Client: The target is propanediol dehydratase from Enterococcus, possibly just one domain of it: MVVSDFSIRPQIFIYVTDEKLTATIEYLLYGIEEEGIPYQIVAVSAQEAVAAAYEAAKTSSLSTGVGCDGQKVVLHYKNLAPNQPYLVIDRYQTVSKKQLKAFGSNCARLVKRIPFKDLEENE

The starting minibinder is: NSRPKIYNKVYEFKEKNGLELDADTFQDLVSAIFDMLENNGTPEETVEKLKEKWESEGILDDEKEYILEALRQNLEEIRRELLAQ

Predicted starting complex, target first:
């Protein structure tokens, strides 16, 4: 139904492999929220973040997906090769809150097609 | 070279040349440049491959020809700047 398509906000999908992981990406979510792009978090059975991110991107009407498996956070886009995501932070639970927030901002910036923030600023 | 840095260069390129790019076209440019750097390709080869891709998909039009010409004028500099990083 065409009317329902206009009543549903375009969203980034964030696939987490365990619902408890949502708490570990709080600052990533803050980064997306600051950029003003809506998102939805879905717990999925996938075992790793890259595959989860790709499936999220395929489901998203914005073609943009994030995957989280407790070790990696991954930004993916529907038209990329499934094993070649846009951004990855490995061991994301050990990085600064600033870096995780910048990753979240970049997920939204991909949607907006505006420049990415540099994730390497902490060196 | 990483996709985020290439992404930023495509943004700069579109702004410099006054281009309006839809999402798929923007990402096609990012992917073309990514492949150029990964495969040590030349700017001319890269533009020709992108043109062939758009021809094969049936979406090559006057706007895309204009984008390709802008790319021909700028891609050597873009390549140099990305390799210098």
């Amino acid at each position: 139904m065409v009317v329902s398509d206009f009543s549903i906000r375009p969203q980034i999908f964030i696939y987490v492999t365990d619902e408890k992981l949502t708490a570990t990406i709080e600052y990533l979510l803050y980064g997306i929220e600051e950029e003003g792009i809506p998102y939805q978090i879905v717990a999925v059975s996938a075992q790793e973040a890259v595959a989860a991110a790709y499936e999220a991107a395929k489901t998203s009407s914005l073609s943009t997906g994030v995957g989280c498996d407790g070790q990696k956070v991954v930004l993916h886009y529907k038209n990329l090769a499934p094993n070649q995501p846009y951004l990855v932070i490995d061991r994301y639970q050990t990085v600064s809150k600033k870096q995780l927030k910048a990753f979240g901002s970049n997920c939204a910036r991909l949607v907006k097609r505006i420049p990415f923030k540099d994730l390497e600023e902490n060196e | 070279n990483s996709r985020p840095k290439i992404y930023n260069k495509v943004y700069e390129f579109k702004e410099k040349n006054g281009l309006e790019l839809d999402a798929d076209t923007f990402q096609d440019l990012v992917s073309a440049i990514f492949d150029m750097l990964e495969n040590n390709g030349t700017p001319e080869e890269t533009v020709e491959k992108l043109k062939e891709k758009w021809e094969s998909e049936g979406i090559l039009d006057d706007e895309k020809e204009y984008i390709l010409e802008a790319l021909r004028q700028n891609l050597e500099e873009i390549r140099r700047e990305l390799l210098a990083q």

Consultant: The structures and outcomes here are all computed, so every effect on binding is a prediction.

Client: The first trial swaps the binder's Lys5 to Arg and Ser31 to Ala. What happens?

Consultant: By the model, this design is less likely to bind. Lys5 grazes the target's Glu120 and Ser31 grazes its Leu80, whereas neither replacement keeps a steady contact. The binder's Asp24 also loses its hydrogen bond to the target's Asn79. The swaps' effects can't be separated, and the starting design remains the baseline, the best so far.

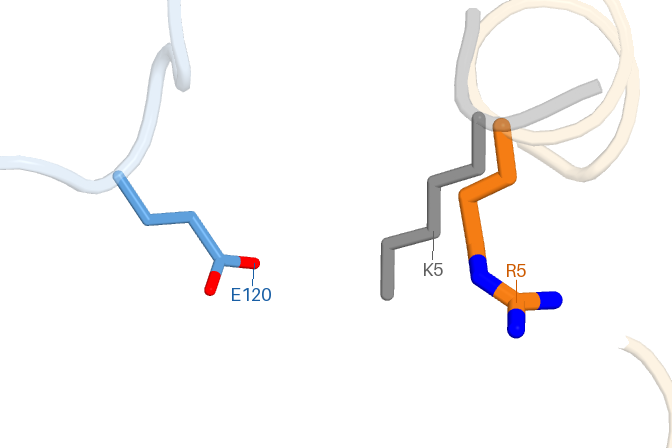
Lys5 to Arg near the target's Glu120, with the old side chain gray, the new one orange and target residues blue. Each close-up shows one of several predicted models, with close polar atoms joined by dashes; a bond that most other predictions lack is treated as absent in the text.

Client: What about Tyr11 to Phe with Ala23 to Val?

Consultant: Binding becomes far less likely, and the model cannot place the binder reliably. In the baseline, Tyr11 on the first helix rests against the target's Ile114 and Pro115, while Ala23 on the second brushes its Tyr77 and Arg113. Either the missing hydroxyl or the bulkier, branched valine could be responsible.

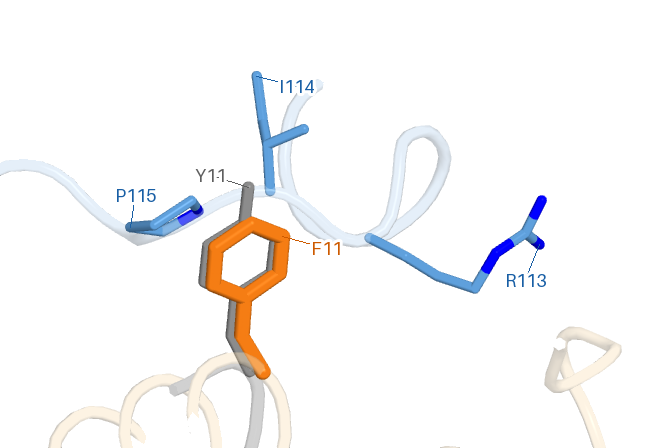
Tyr11 to Phe beside the target's Arg113, Ile114 and Pro115.

Client: And Tyr11 to Phe with Leu21 to Arg?

Consultant: Again the design is far less likely to bind, with no dependable modelled complex. Leu21, in a binder loop, lies at the edge of the target's Arg113, so arginine there might bring like charges together. Phe11 is common to both trials and therefore suspect, but neither isolates it.

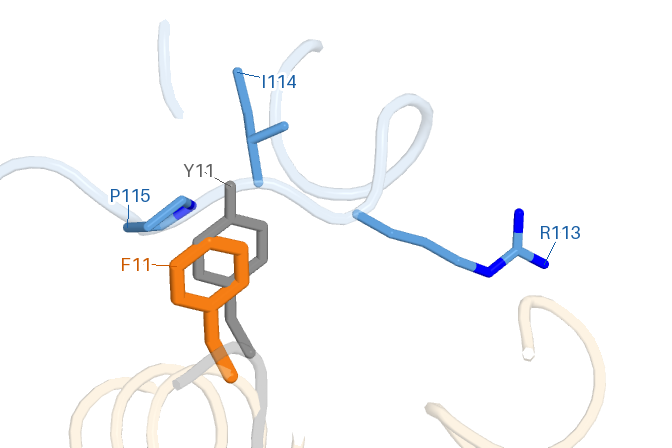
Tyr11 to Phe, with the target's Arg113, Ile114 and Pro115 drawn.

Client: Suppose Asn40 goes to Gly and Ser56 to Glu.

Consultant: The predicted chance of binding is about the same. Position 40 is in a loop and 56 on the third helix, and neither holds a contact with the target before or after, which probably explains the indifference. The baseline stays.

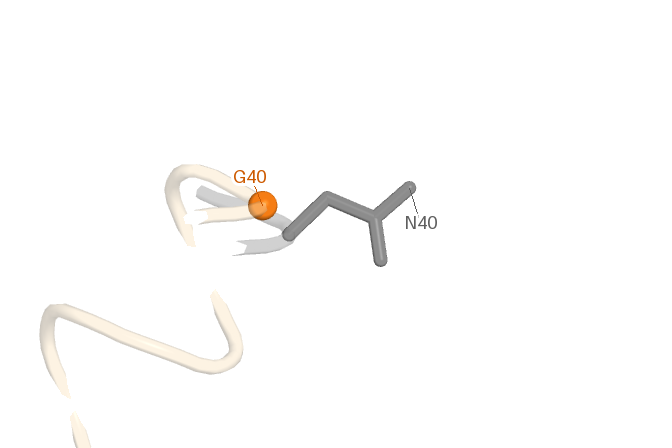
Asn40 to Gly, with no target residue near enough to draw.

Client: Next is Phe26 to Ser with Gln27 to Arg.

Consultant: The model rates this far less likely to bind and settles on no trustworthy arrangement. Both positions are on the second helix. Phe26 lies against the target's Arg113, and Gln27 nestles against its Tyr77 and Tyr86, hydrogen bonding to the latter. Serine removes a broad ring and arginine replaces a neutral amide with a longer, charged group, so either could undo the fit.

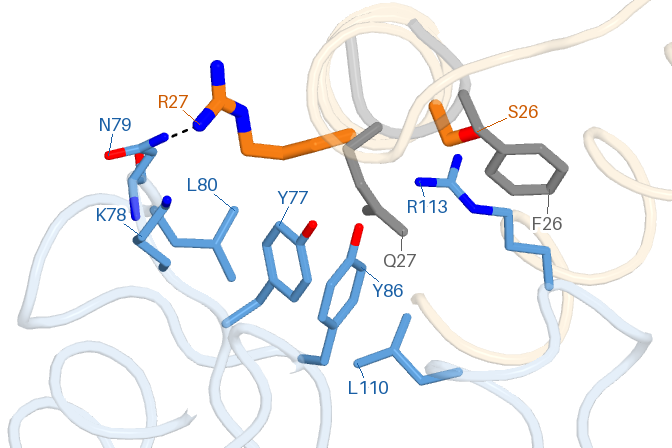
Gln27 to Arg and Phe26 to Ser, with target residues including Tyr77, Tyr86 and Arg113.

Client: How does Lys5 to Leu with Tyr7 to Leu fare?

Consultant: It is less likely to bind, by the model. Tyr7, on the first helix, fits among the target's Tyr86, Leu110 and Arg113 through Phe116, and hydrogen bonds to the backbone of Arg109, Arg113 and Ile114. Leu7 reaches only Tyr86, Pro115 and Phe116, without those bonds. Leu5 drops the faint Glu120 contact, while the binder's Ala23 settles against Arg113. An underfilled pocket at position 7 is plausible, though both swaps may contribute.

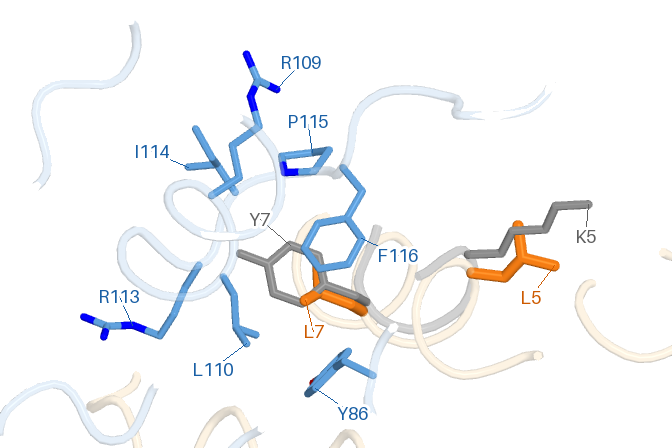
Tyr7 to Leu and Lys5 to Leu, with target residues including Tyr86, Leu110 and Phe116.

Client: What does Phe26 to Tyr do alone?

Consultant: It makes the design far more likely to bind in the model, and Tyr26 enters the baseline. The ring still lies against the target's Arg113, and the backbone of the binder's Leu21 gains a hydrogen bond to that arginine. Aromatic rings pair well with arginine's flat, charged end, and the added hydroxyl may help position it, although it shows no hydrogen bond of its own to the target.

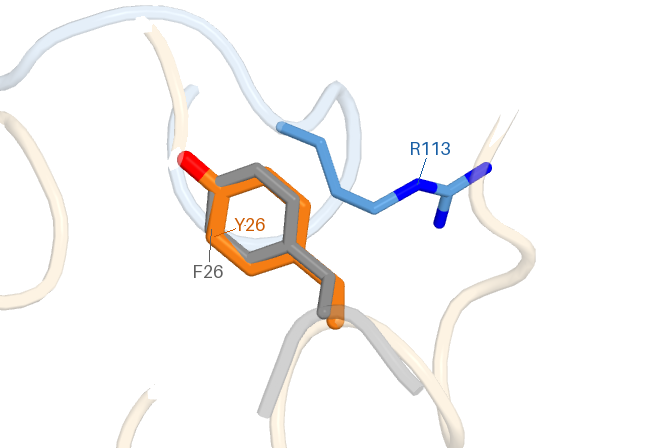
Phe26 to Tyr beside the target's Arg113.

Client: Then Leu21 to Phe?

Consultant: Predicted binding becomes less likely. The loop's backbone hydrogen bond to the target's Arg113 gives way to a glancing contact, even as the binder's Ala23 packs against that residue. A ring may shift the loop out of position.

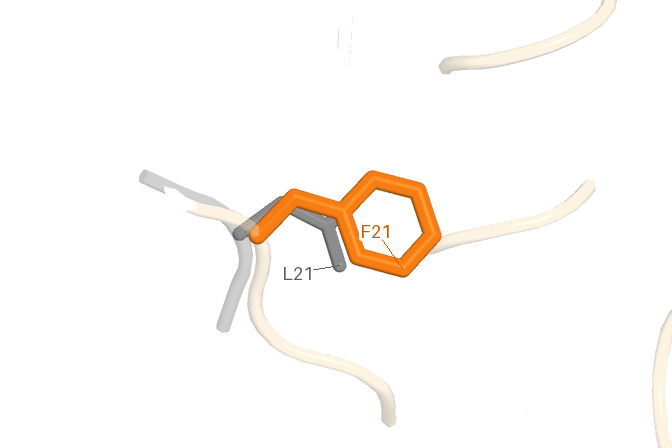
Leu21 to Phe, with no target residue within drawing range.

Client: And Ala23 to Leu?

Consultant: That is also less likely to bind, by the model. Alanine only skims the target's Tyr77 and Arg113, whereas leucine presses against both. The extra contact brings no benefit, perhaps because the second helix needs a small residue here to sit properly.

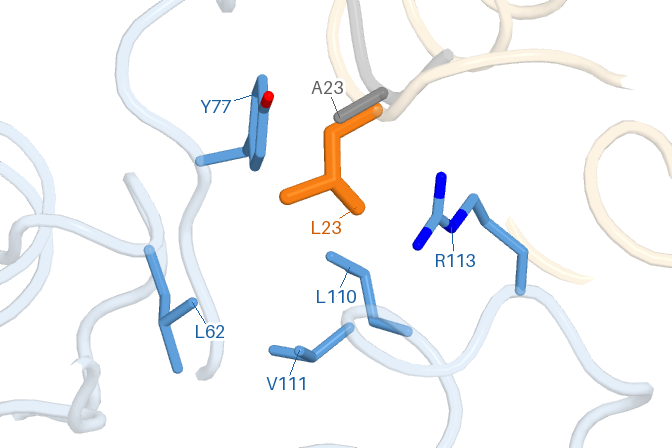
Ala23 to Leu among target residues including Tyr77 and Arg113.

Client: What comes of Ile6 to Val with Tyr7 to His?

Consultant: The model finds this more likely to bind, and both swaps carry forward. Neither residue at position 6 steadily touches the target. His7 keeps Tyr7's packing with the target's Tyr86, Leu110 and Phe116 and its bond to the Ile114 backbone, and adds a hydrogen bond to Tyr86, while giving up the other contacts. A shorter ring may suit the pocket, but Val6 could share the credit.

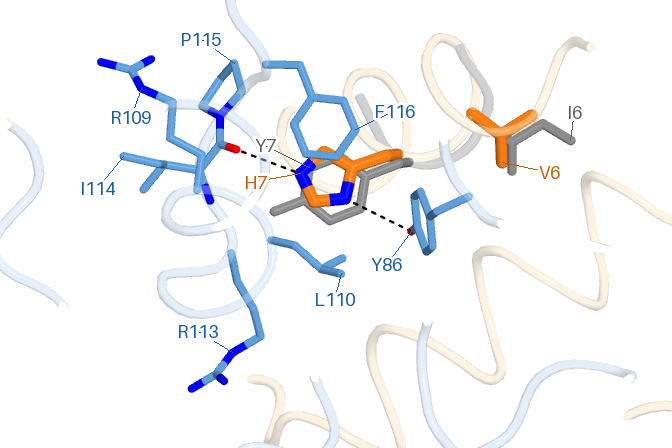
Tyr7 to His and Ile6 to Val, with target residues including Tyr86, Leu110, Ile114 and Phe116.

Client: How about Leu21 to Tyr?

Consultant: This leaves the design far less likely to bind in the model. As with phenylalanine, the backbone bond to the target's Arg113 disappears and the binder's Ala23 packs there. Rings seem ill suited to this loop, though the contacts don't explain why tyrosine costs so much.

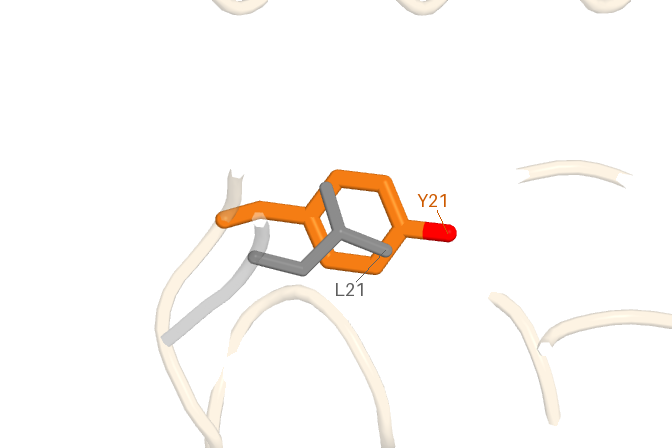
Leu21 to Tyr, with no target residue close enough to show.

Client: Now His7 to Leu with Gln27 to Asn.

Consultant: Binding is far less likely by the model, which finds no convincing placement. Both original residues hydrogen bond to the target's Tyr86. Leucine's side chain cannot, and asparagine may be too short to reach, so the pair could weaken the hold on that tyrosine from both helices.

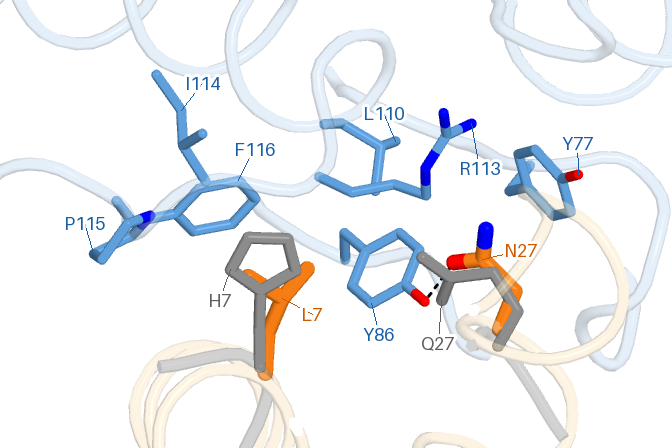
His7 to Leu and Gln27 to Asn, with target residues including Tyr77, Tyr86 and Phe116.

Client: What about Ser31 to Asp?

Consultant: The prediction is that it's less likely to bind. Both side chains just brush the target's Leu80, so the contacts offer no explanation. A negative charge beside that hydrophobic residue may be unwelcome.

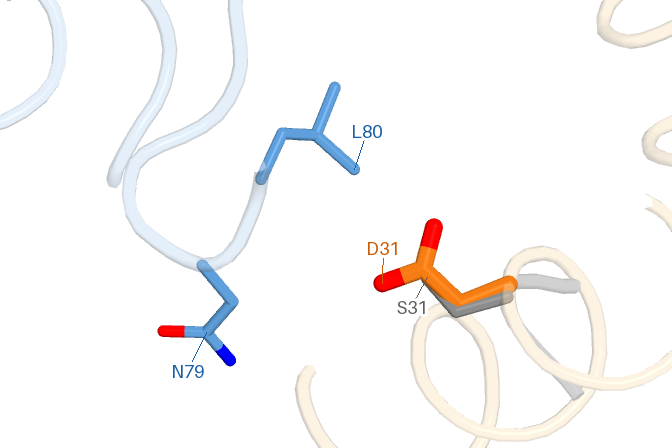
Ser31 to Asp near the target's Asn79 and Leu80.

Client: And His7 to Phe?

Consultant: By the model it is more likely to bind, so Phe7 joins the baseline. It packs with the target's Tyr86, Leu110 and Phe116, as histidine does, and with Arg113 too, while the binder's Asn8 gains contact with Phe116. Histidine's hydrogen bonds vanish, as do those from the binder's Leu21 to Arg113 and from its Asp24 to the target's Tyr77 and Asn79. Filling this largely hydrophobic pocket with a nonpolar ring apparently outweighs those bonds.

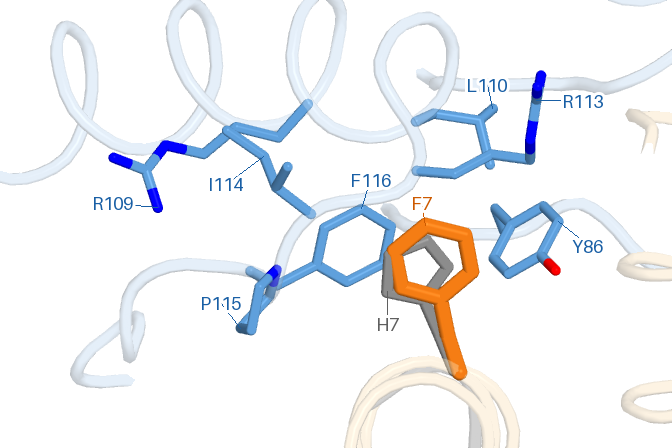
His7 to Phe among target residues including Tyr86, Leu110, Arg113 and Phe116.

Client: What happens with Tyr11 to Glu?

Consultant: The design becomes far less likely to bind, and its modelled position is uncertain. Tyr11 covers the target's Ile114 and Pro115, a nonpolar surface that a charged carboxylate would probably match poorly. This time the change at position 11 stands alone.

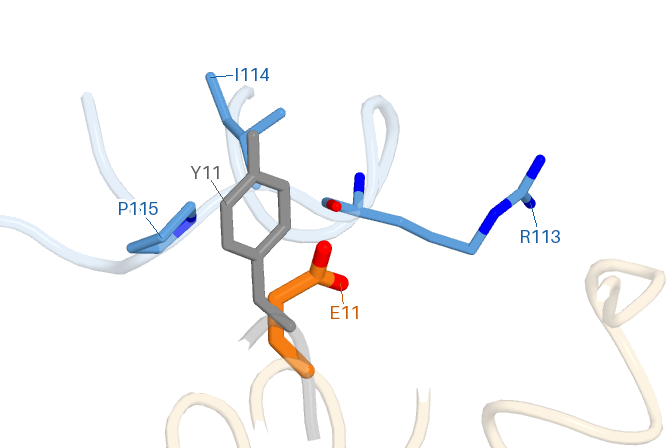
Tyr11 to Glu beside the target's Arg113, Ile114 and Pro115.

Client: How about Phe7 to Tyr with Asp24 to Tyr?

Consultant: Together they make binding less likely in the model. Tyr7 adds packing with the target's Ile114 and Pro115 and hydrogen bonds to the backbone of Arg109 and Ile114. Tyr24 loses aspartate's light touch on the target's Tyr77 and Asn79. Either swap could be the cause, and the richer contacts at position 7 don't deliver a net gain.

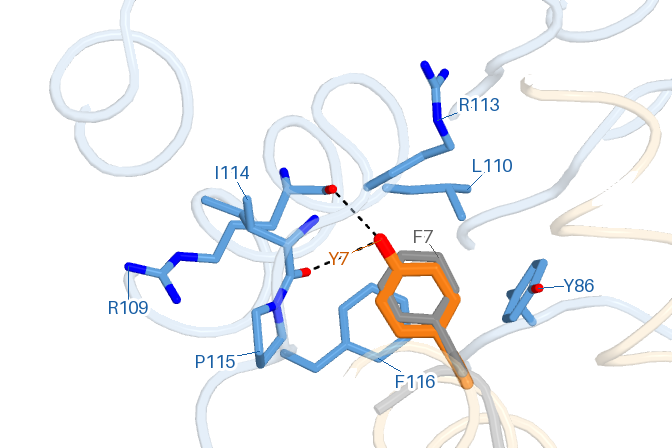
Phe7 to Tyr among target residues including Tyr86, Arg109, Ile114 and Phe116.

Client: And Ala23 to Tyr?

Consultant: The model makes that far less likely to bind. Where alanine hardly meets the target's Tyr77 and Arg113, tyrosine leans on both and hydrogen bonds to its Thr64. As with leucine, more contact accompanies a poorer outcome, suggesting that bulk here disturbs the rest of the interface.

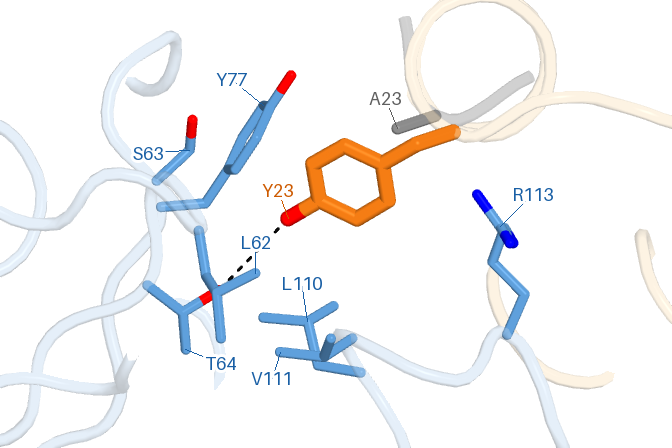
Ala23 to Tyr among target residues including Thr64, Tyr77 and Arg113.

Client: Which design is best overall?

Consultant: The one carrying Ile6 to Val, Tyr7 to Phe and Phe26 to Tyr. By the model, it is far more likely to bind than the start, with a confidently predicted interface.

Its sequence is: NSRPKVFNKVYEFKEKNGLELDADTYQDLVSAIFDMLENNGTPEETVEKLKEKWESEGILDDEKEYILEALRQNLEEIRRELLAQ

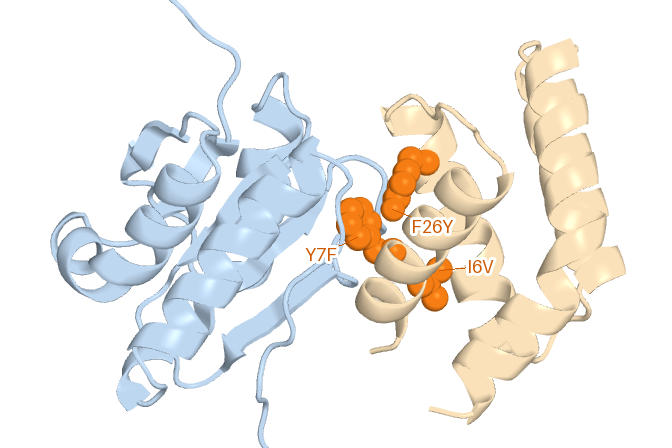
The final complex, with the target pale blue, the binder pale orange and side chains that differ from the start as orange spheres.

Client: So what does this target want from a binder?

Consultant: The predictions favor aromatic residues at three binder positions: Phe7 among the target's Tyr86, Leu110, Arg113 and Phe116, Tyr11 over its Ile114 and Pro115, and Tyr26 against its Arg113. They also favor keeping Gln27, whose amide bonds to the target's Tyr86, although it changes only in paired swaps.

The binder's Asn1, Arg3, Pro4 and Asn8 complete the modelled interface, but no trial tests them. Asn1 and Asn8 hydrogen bond to the target backbone at Tyr86 and Phe116 respectively, Arg3 meets Leu80 and Tyr86, and Pro4 meets Leu87 and Phe116.

On the binder, the predictions favor a small alanine at 23 and leucine over a ring at 21. They argue against acidic residues at 11 and 31 and, less surely, leucine at 7. Above all, they favor a side chain that fits its site over one that merely adds contacts or hydrogen bonds.